The surface this nanobody covers is a mostly helical patch, edged by loops, where hydrophobic side chains lie beside charged ones. It belongs to our target, a DUF1311 domain-containing protein from Rhodobacterales.

Here is the target: MKGLWAVLLLIVPMPAVAQEWDCTDFAALPQQGINACLAEEYARVDAELNAVYQSVLADAQGAMPDLIRTAQRAWIPFRDAACEAEAEFMRGAPAEAALRLSCLIRLTETRTDELGYLDHGE

And here is the starting nanobody: QVQLVESGGGLVQAGGSLRLSCAASGFTSFIIDRGWYRQAPGKEREFVAAISIIIDSPYYADSVKGRFTISRDNAKNTVYLQMNSLKPEDTAVYYCAVSRYVGGMRERDVDYWGQGTQVTVSS

The predicted pose of the binder on its target:
Amino acid sequence: MKGLWAVLLLIVPMPAVAQEWDCTDFAALPQQGINACLAEEYARVDAELNAVYQSVLADAQGAMPDLIRTAQRAWIPFRDAACEAEAEFMRGAPAEAALRLSCLIRLTETRTDELGYLDHGE
Amino acid sequence: QVQLVESGGGLVQAGGSLRLSCAASGFTSFIIDRGWYRQAPGKEREFVAAISIIIDSPYYADSVKGRFTISRDNAKNTVYLQMNSLKPEDTAVYYCAVSRYVGGMRERDVDYWGQGTQVTVSS
């Protein structure tokens, strides 16, 4: 009977009461913690892209709003497809989500910078 | 921010071995890829090896594959480069490098660099 309790302890660290991961040192985190921290960072980075996109659209004149919208609509499926390809290296593993999120963060930060430059490059 | 402290460089004869170390300190959140670049006199800086906290397999430049091995010690926040079968063309300043992204060891995507350690391979 005692061995059955030891097996239960190996299955799951403490489930799901709003676990707040310490995102200050990724090397110290289990994969679940890495995934959670990256998901939080992607939400922040995605919100920043949306804010910059709306600001650039509001300031744009002439043909620029339609050109910017067209470019963004093409960029979204590219982002998703590119990040699916990167995540394939860890398909079916818990690290798959981390690979996808790392790619999404990178491409989204890059796109935010590109949109900010667009007003100066016109 | 992040500080990278390199050690283990020096002078070695061809065919010899060296082990480089890079200890990271400071705010190391979101550091995903860690690795090494090198720069020989008069040449552009080039990628050597990297390891990710996410990907099981390290990755290497073709010129060092089979001779160099990258590994990590997460408890010490340290990455190692074991360099075996050294050749005179391996002579360079070796730089520790880190990135917030998987596959982010392209030079322009490196977020932090070490100061470099000299490796000299005499023939």

Every structure and binding effect we discuss is computed, not measured. Numbering runs sequentially along each chain, without an antibody scheme. Each trial builds on the best design so far, the current lead.

We begin in the binder's CDR3 with V102I, which ranks worse. The valine rests against target L99 and S102, its backbone hydrogen-bonded to that serine. Isoleucine is only a carbon larger, yet it cannot be placed reliably, so the contacts offer no explanation.

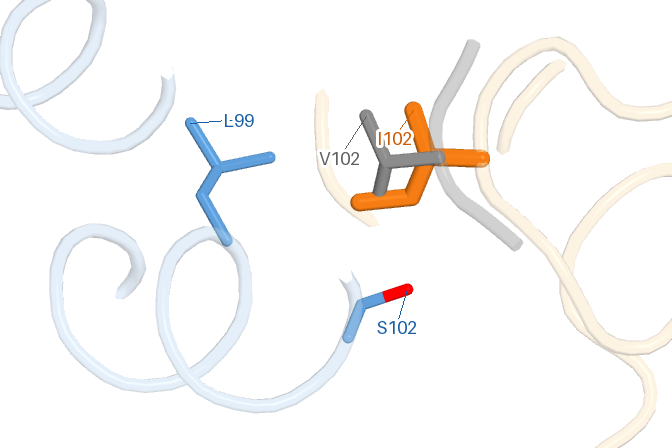
V102I near target L99 and S102, with the old side chain gray, the new one orange and target residues blue. The close-ups each come from a single predicted structure, whose polar contacts are dashed; the text counts only contacts that most of the models share.

At the same position, V102Y ranks better and becomes the current lead. Tyrosine keeps the backbone bond and the contact with target L99, and reaches target F89, while binder I55 gains target M90. A flat ring may suit this hydrophobic patch better than a branched chain.

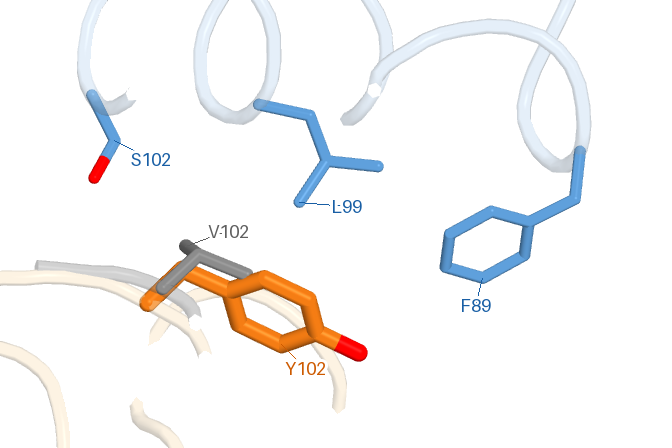
V102Y near target F89, L99 and S102.

Next door, Y101R makes predicted binding far weaker. The tyrosine lies against target R106 and hydrogen-bonds to target E109. Arginine's placement is uncertain, but it plausibly loses the ring's packing while bringing positive charge toward R106.

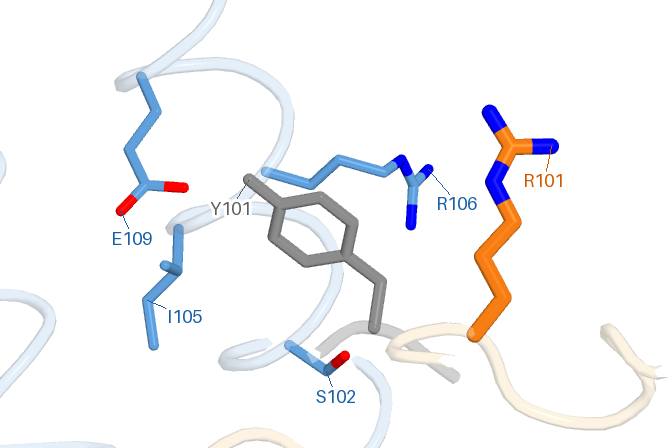
Y101R near target S102, I105, R106 and E109.

Over in CDR1, F30N is computed to be unfavorable. The phenylalanine nestles against target F26, C37 and E41. We have no dependable picture of the asparagine, though a small amide is probably a poor substitute for that nonpolar surface.

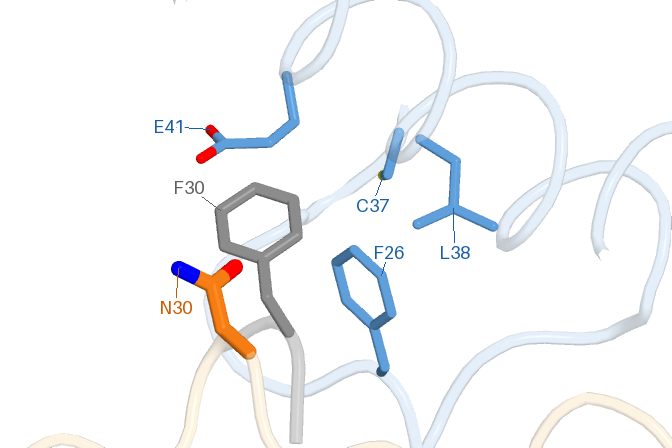
F30N near target F26, C37, L38 and E41.

Back in CDR3, Y101K ranks far worse. Lysine could in principle pair with target E109, but no trustworthy arrangement emerges. A flexible cation apparently cannot replace the ring lying along target R106.

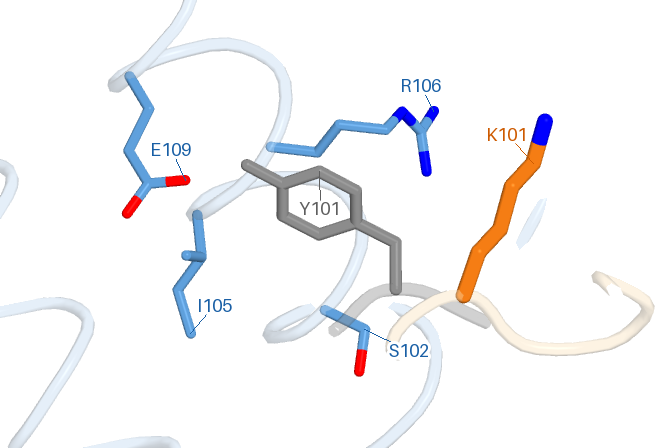
Y101K near target S102, I105, R106 and E109.

S29T, in CDR1, leaves predicted binding about the same, so serine stays. It sits against target T24, with a hydrogen bond between their backbones, whereas threonine only grazes target T24 and F26. That bond seems to count for little.

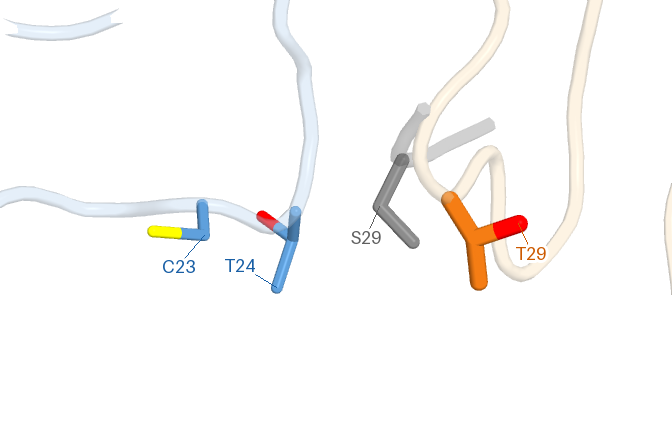
S29T near target C23 and T24.

R100N, in CDR3, is computed to be strongly unfavorable. The arginine forms a salt bridge with target E109. Where asparagine would sit is unclear, but a short, neutral side chain cannot make that bridge, which likely explains the loss.

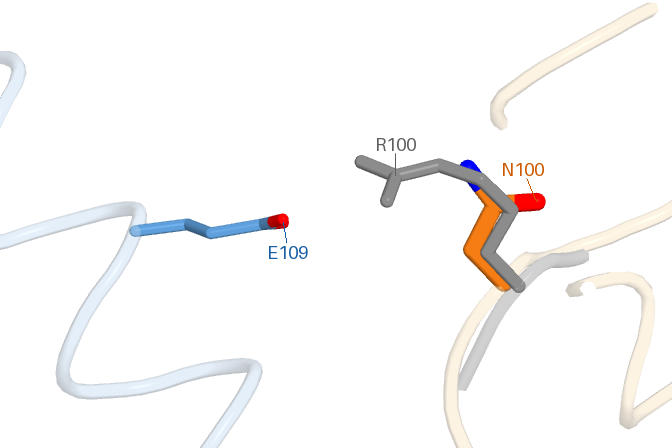
R100N near target E109.

Now take S29R and F30I together, both in CDR1. Predicted binding is stronger, and both are carried forward. Position 29 trades target T24 for salt bridges with target E41 and E109, and also leans on E41. Position 30 keeps target F26 and exchanges C37 and E41 for L38. Nearby, binder F27 and I31 close onto F26, while binder I32 moves from F26 to L38. Charge now meets charge beside a hydrophobic cluster, though we cannot credit either mutation alone.

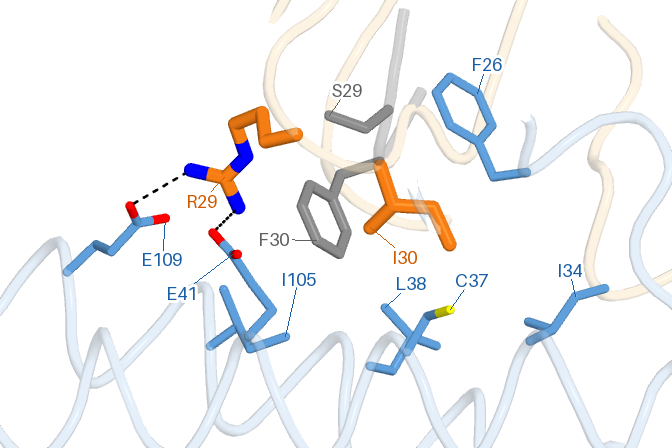
S29R and F30I near target F26, L38, E41 and E109.

With Y101S in CDR3, the design ranks far worse. In the current lead, the tyrosine spans target I105, R106 and E109 and hydrogen-bonds to the glutamate. Serine merely brushes target S102 and R106. It retains a hydroxyl, but presumably lacks the ring's reach and surface.

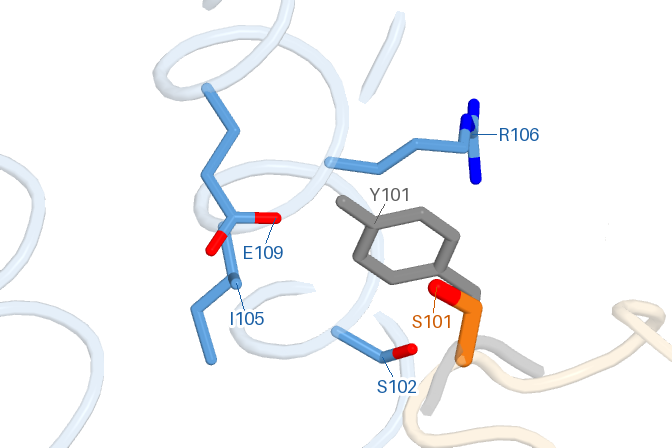
Y101S near target S102, I105, R106 and E109.

R34M, in CDR1, is computed to be favorable and joins the current lead. Arginine skims target F26 and A27, and methionine skims only F26, so direct contacts explain little. Elsewhere, framework R72 and N77 gain hydrogen bonds to the target backbone at A27 and T24, respectively, as framework N74 releases A27. Binder I30 shifts from target L38 to L29. Perhaps removing a charge beside F26 lets this region settle differently.

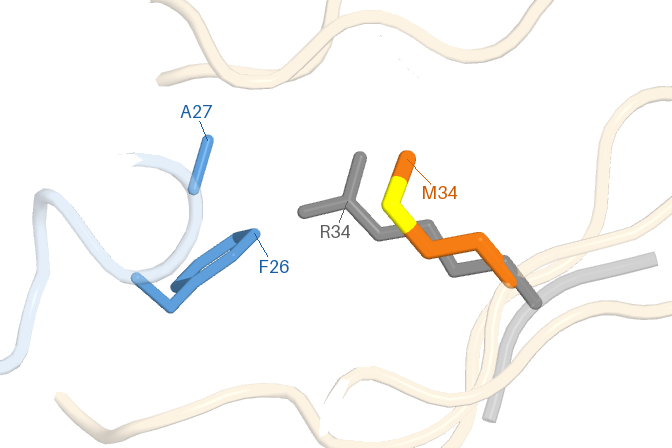
R34M near target F26 and A27.

In CDR2, I55R weakens predicted binding. Isoleucine touches target F89, M90 and L99, while arginine keeps only M90, and binder Y102 loses F89 as well. A charged group seems ill suited to this oily patch.

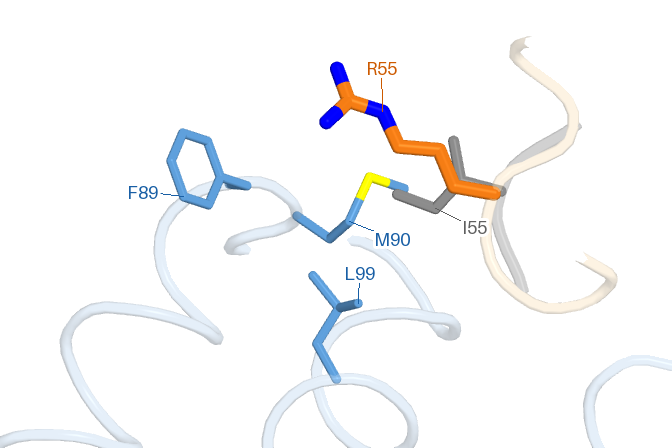
I55R near target F89, M90 and L99.

Y102H, in CDR3, ranks about level with the current lead, which keeps its tyrosine. Histidine preserves the contact with target L99 and the backbone bond to target S102, but misses target F89. So tyrosine's earlier advantage may owe more to having a ring than to reaching F89.

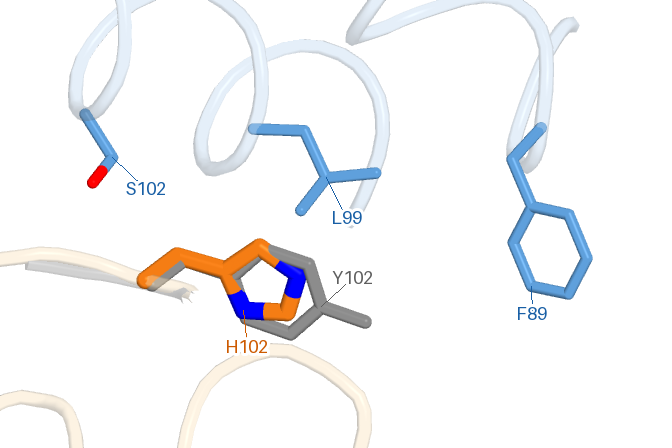
Y102H near target F89, L99 and S102.

F27I, in CDR1, is computed to be roughly neutral and is not adopted. Phenylalanine contacts target F26, and isoleucine adds target T24. Binder M34 and I53 also settle against F26, while binder R29 loses its close packing with target E41. These shifts may simply cancel.

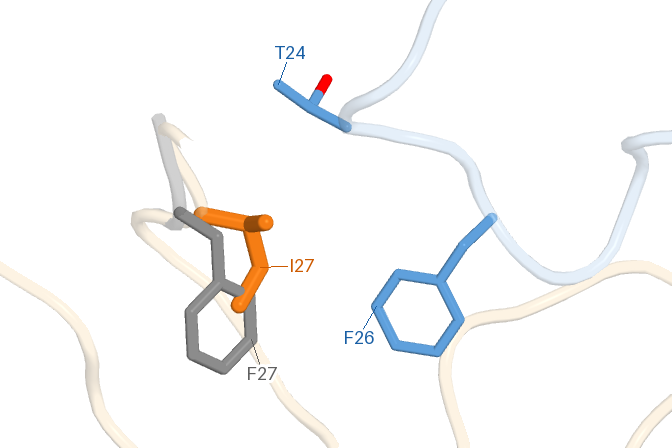
F27I near target T24 and F26.

Pair F27I with D111A in CDR3, and the design ranks better, making it the current lead. Isoleucine again meets target T24 and F26, and neither residue at binder position 111 steadily touches the target. Since F27I alone is neutral, D111A appears to make the difference, at least in this pairing. Binder R100 gains a salt bridge to target E41, so removing the aspartate may free that arginine or ease repulsion from the acidic patch.

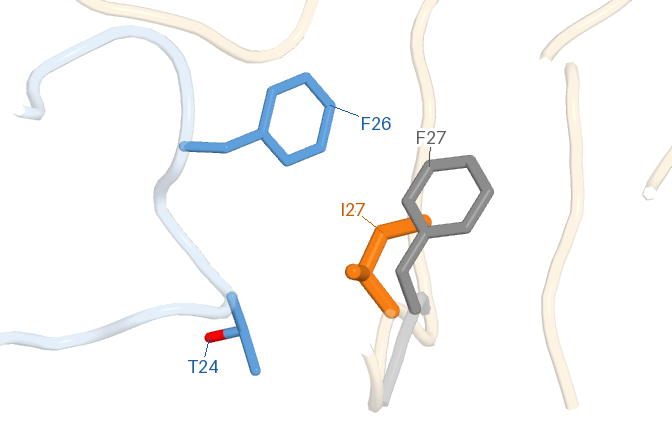
F27I, from the pairing with D111A, near target T24 and F26.

After I27Q in CDR1, predicted binding is far weaker. Isoleucine fits against target T24 and F26, while glutamine scarcely reaches T24. Binder I32 also loses target L38, R72 its backbone bond to target A27, and R100 its bridge to target E41. A polar side chain here seems to loosen the wider interface.

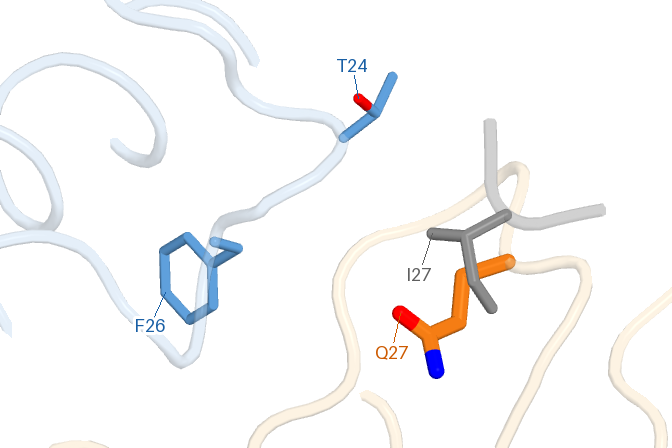
I27Q near target T24 and F26.

Combining R29Q in CDR1 with Y102T in CDR3 is computed to be unfavorable. Glutamine replaces the salt bridges to target E41 and E109 with a hydrogen bond to E41. Threonine keeps target L99 and adds a side-chain hydrogen bond to target S102 but loses F89, and binder I55 parts from target F89 and M90. Lost charge pairing, lost packing or both could be responsible.

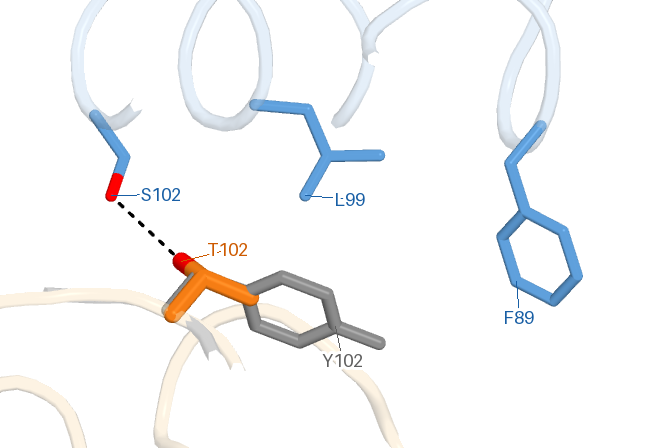
Y102T near target F89, L99 and S102.

I31T in CDR1 with I54P in CDR2 ranks far worse. Threonine gives up most of isoleucine's contact with target F26. Position 54 leaves target A98 and L99 for F26 and L38, with a backbone hydrogen bond to target Q31. Binder I27 and M34 both come away from F26. This suggests a shifted, poorer fit, which we cannot pin on either mutation.

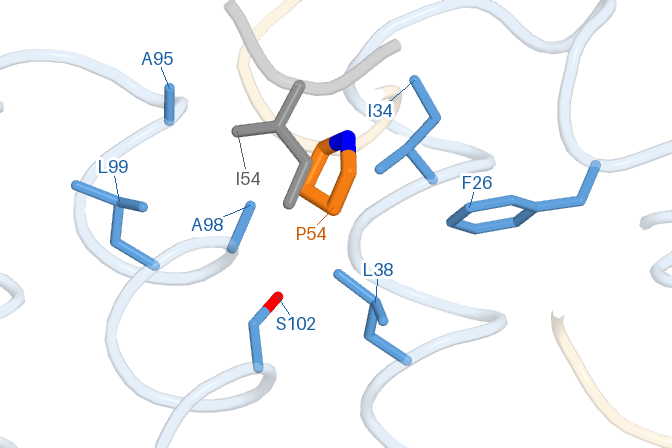
I54P near target F26, L38, A98 and L99.

The best design overall therefore carries F27I, S29R, F30I, R34M, V102Y and D111A. It ranks far better than the start, and its interface is predicted with confidence.

Here is its sequence: QVQLVESGGGLVQAGGSLRLSCAASGITRIIIDMGWYRQAPGKEREFVAAISIIIDSPYYADSVKGRFTISRDNAKNTVYLQMNSLKPEDTAVYYCAVSRYYGGMRERDVAYWGQGTQVTVSS

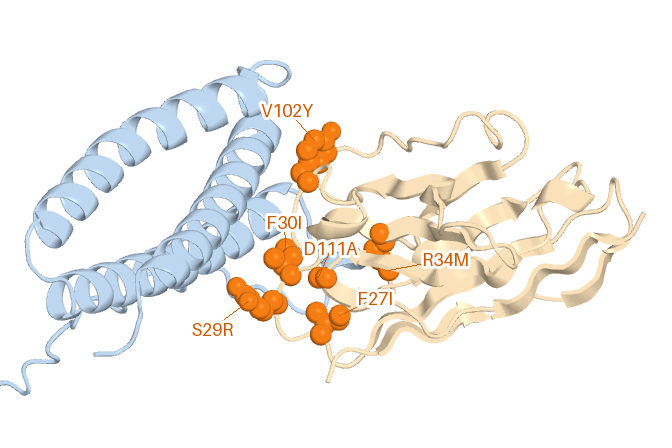
The final complex, with the target pale blue, the binder pale orange and side chains that differ from the start as orange spheres.

So what does this target want? The predictions favor a nonpolar collar around target F26, supplied by binder positions 27, 30, 31, 34 and 53, with binder I32 against target L38 and framework R72 and N77 hydrogen-bonding to the nearby target backbone. They favor hydrophobic CDR2 residues at 54 and 55 over the patch around target L99, joined by a ring at binder position 102, either tyrosine or histidine. Opposite target E41 and E109, they favor arginines at binder positions 29 and 100 and tyrosine at 101, with alanine preferred to aspartate at 111. What they disfavor is trading Y101 for a small or positively charged residue, removing the charge at 100, or putting polar or charged side chains at the binder's hydrophobic positions 27, 30 and 55.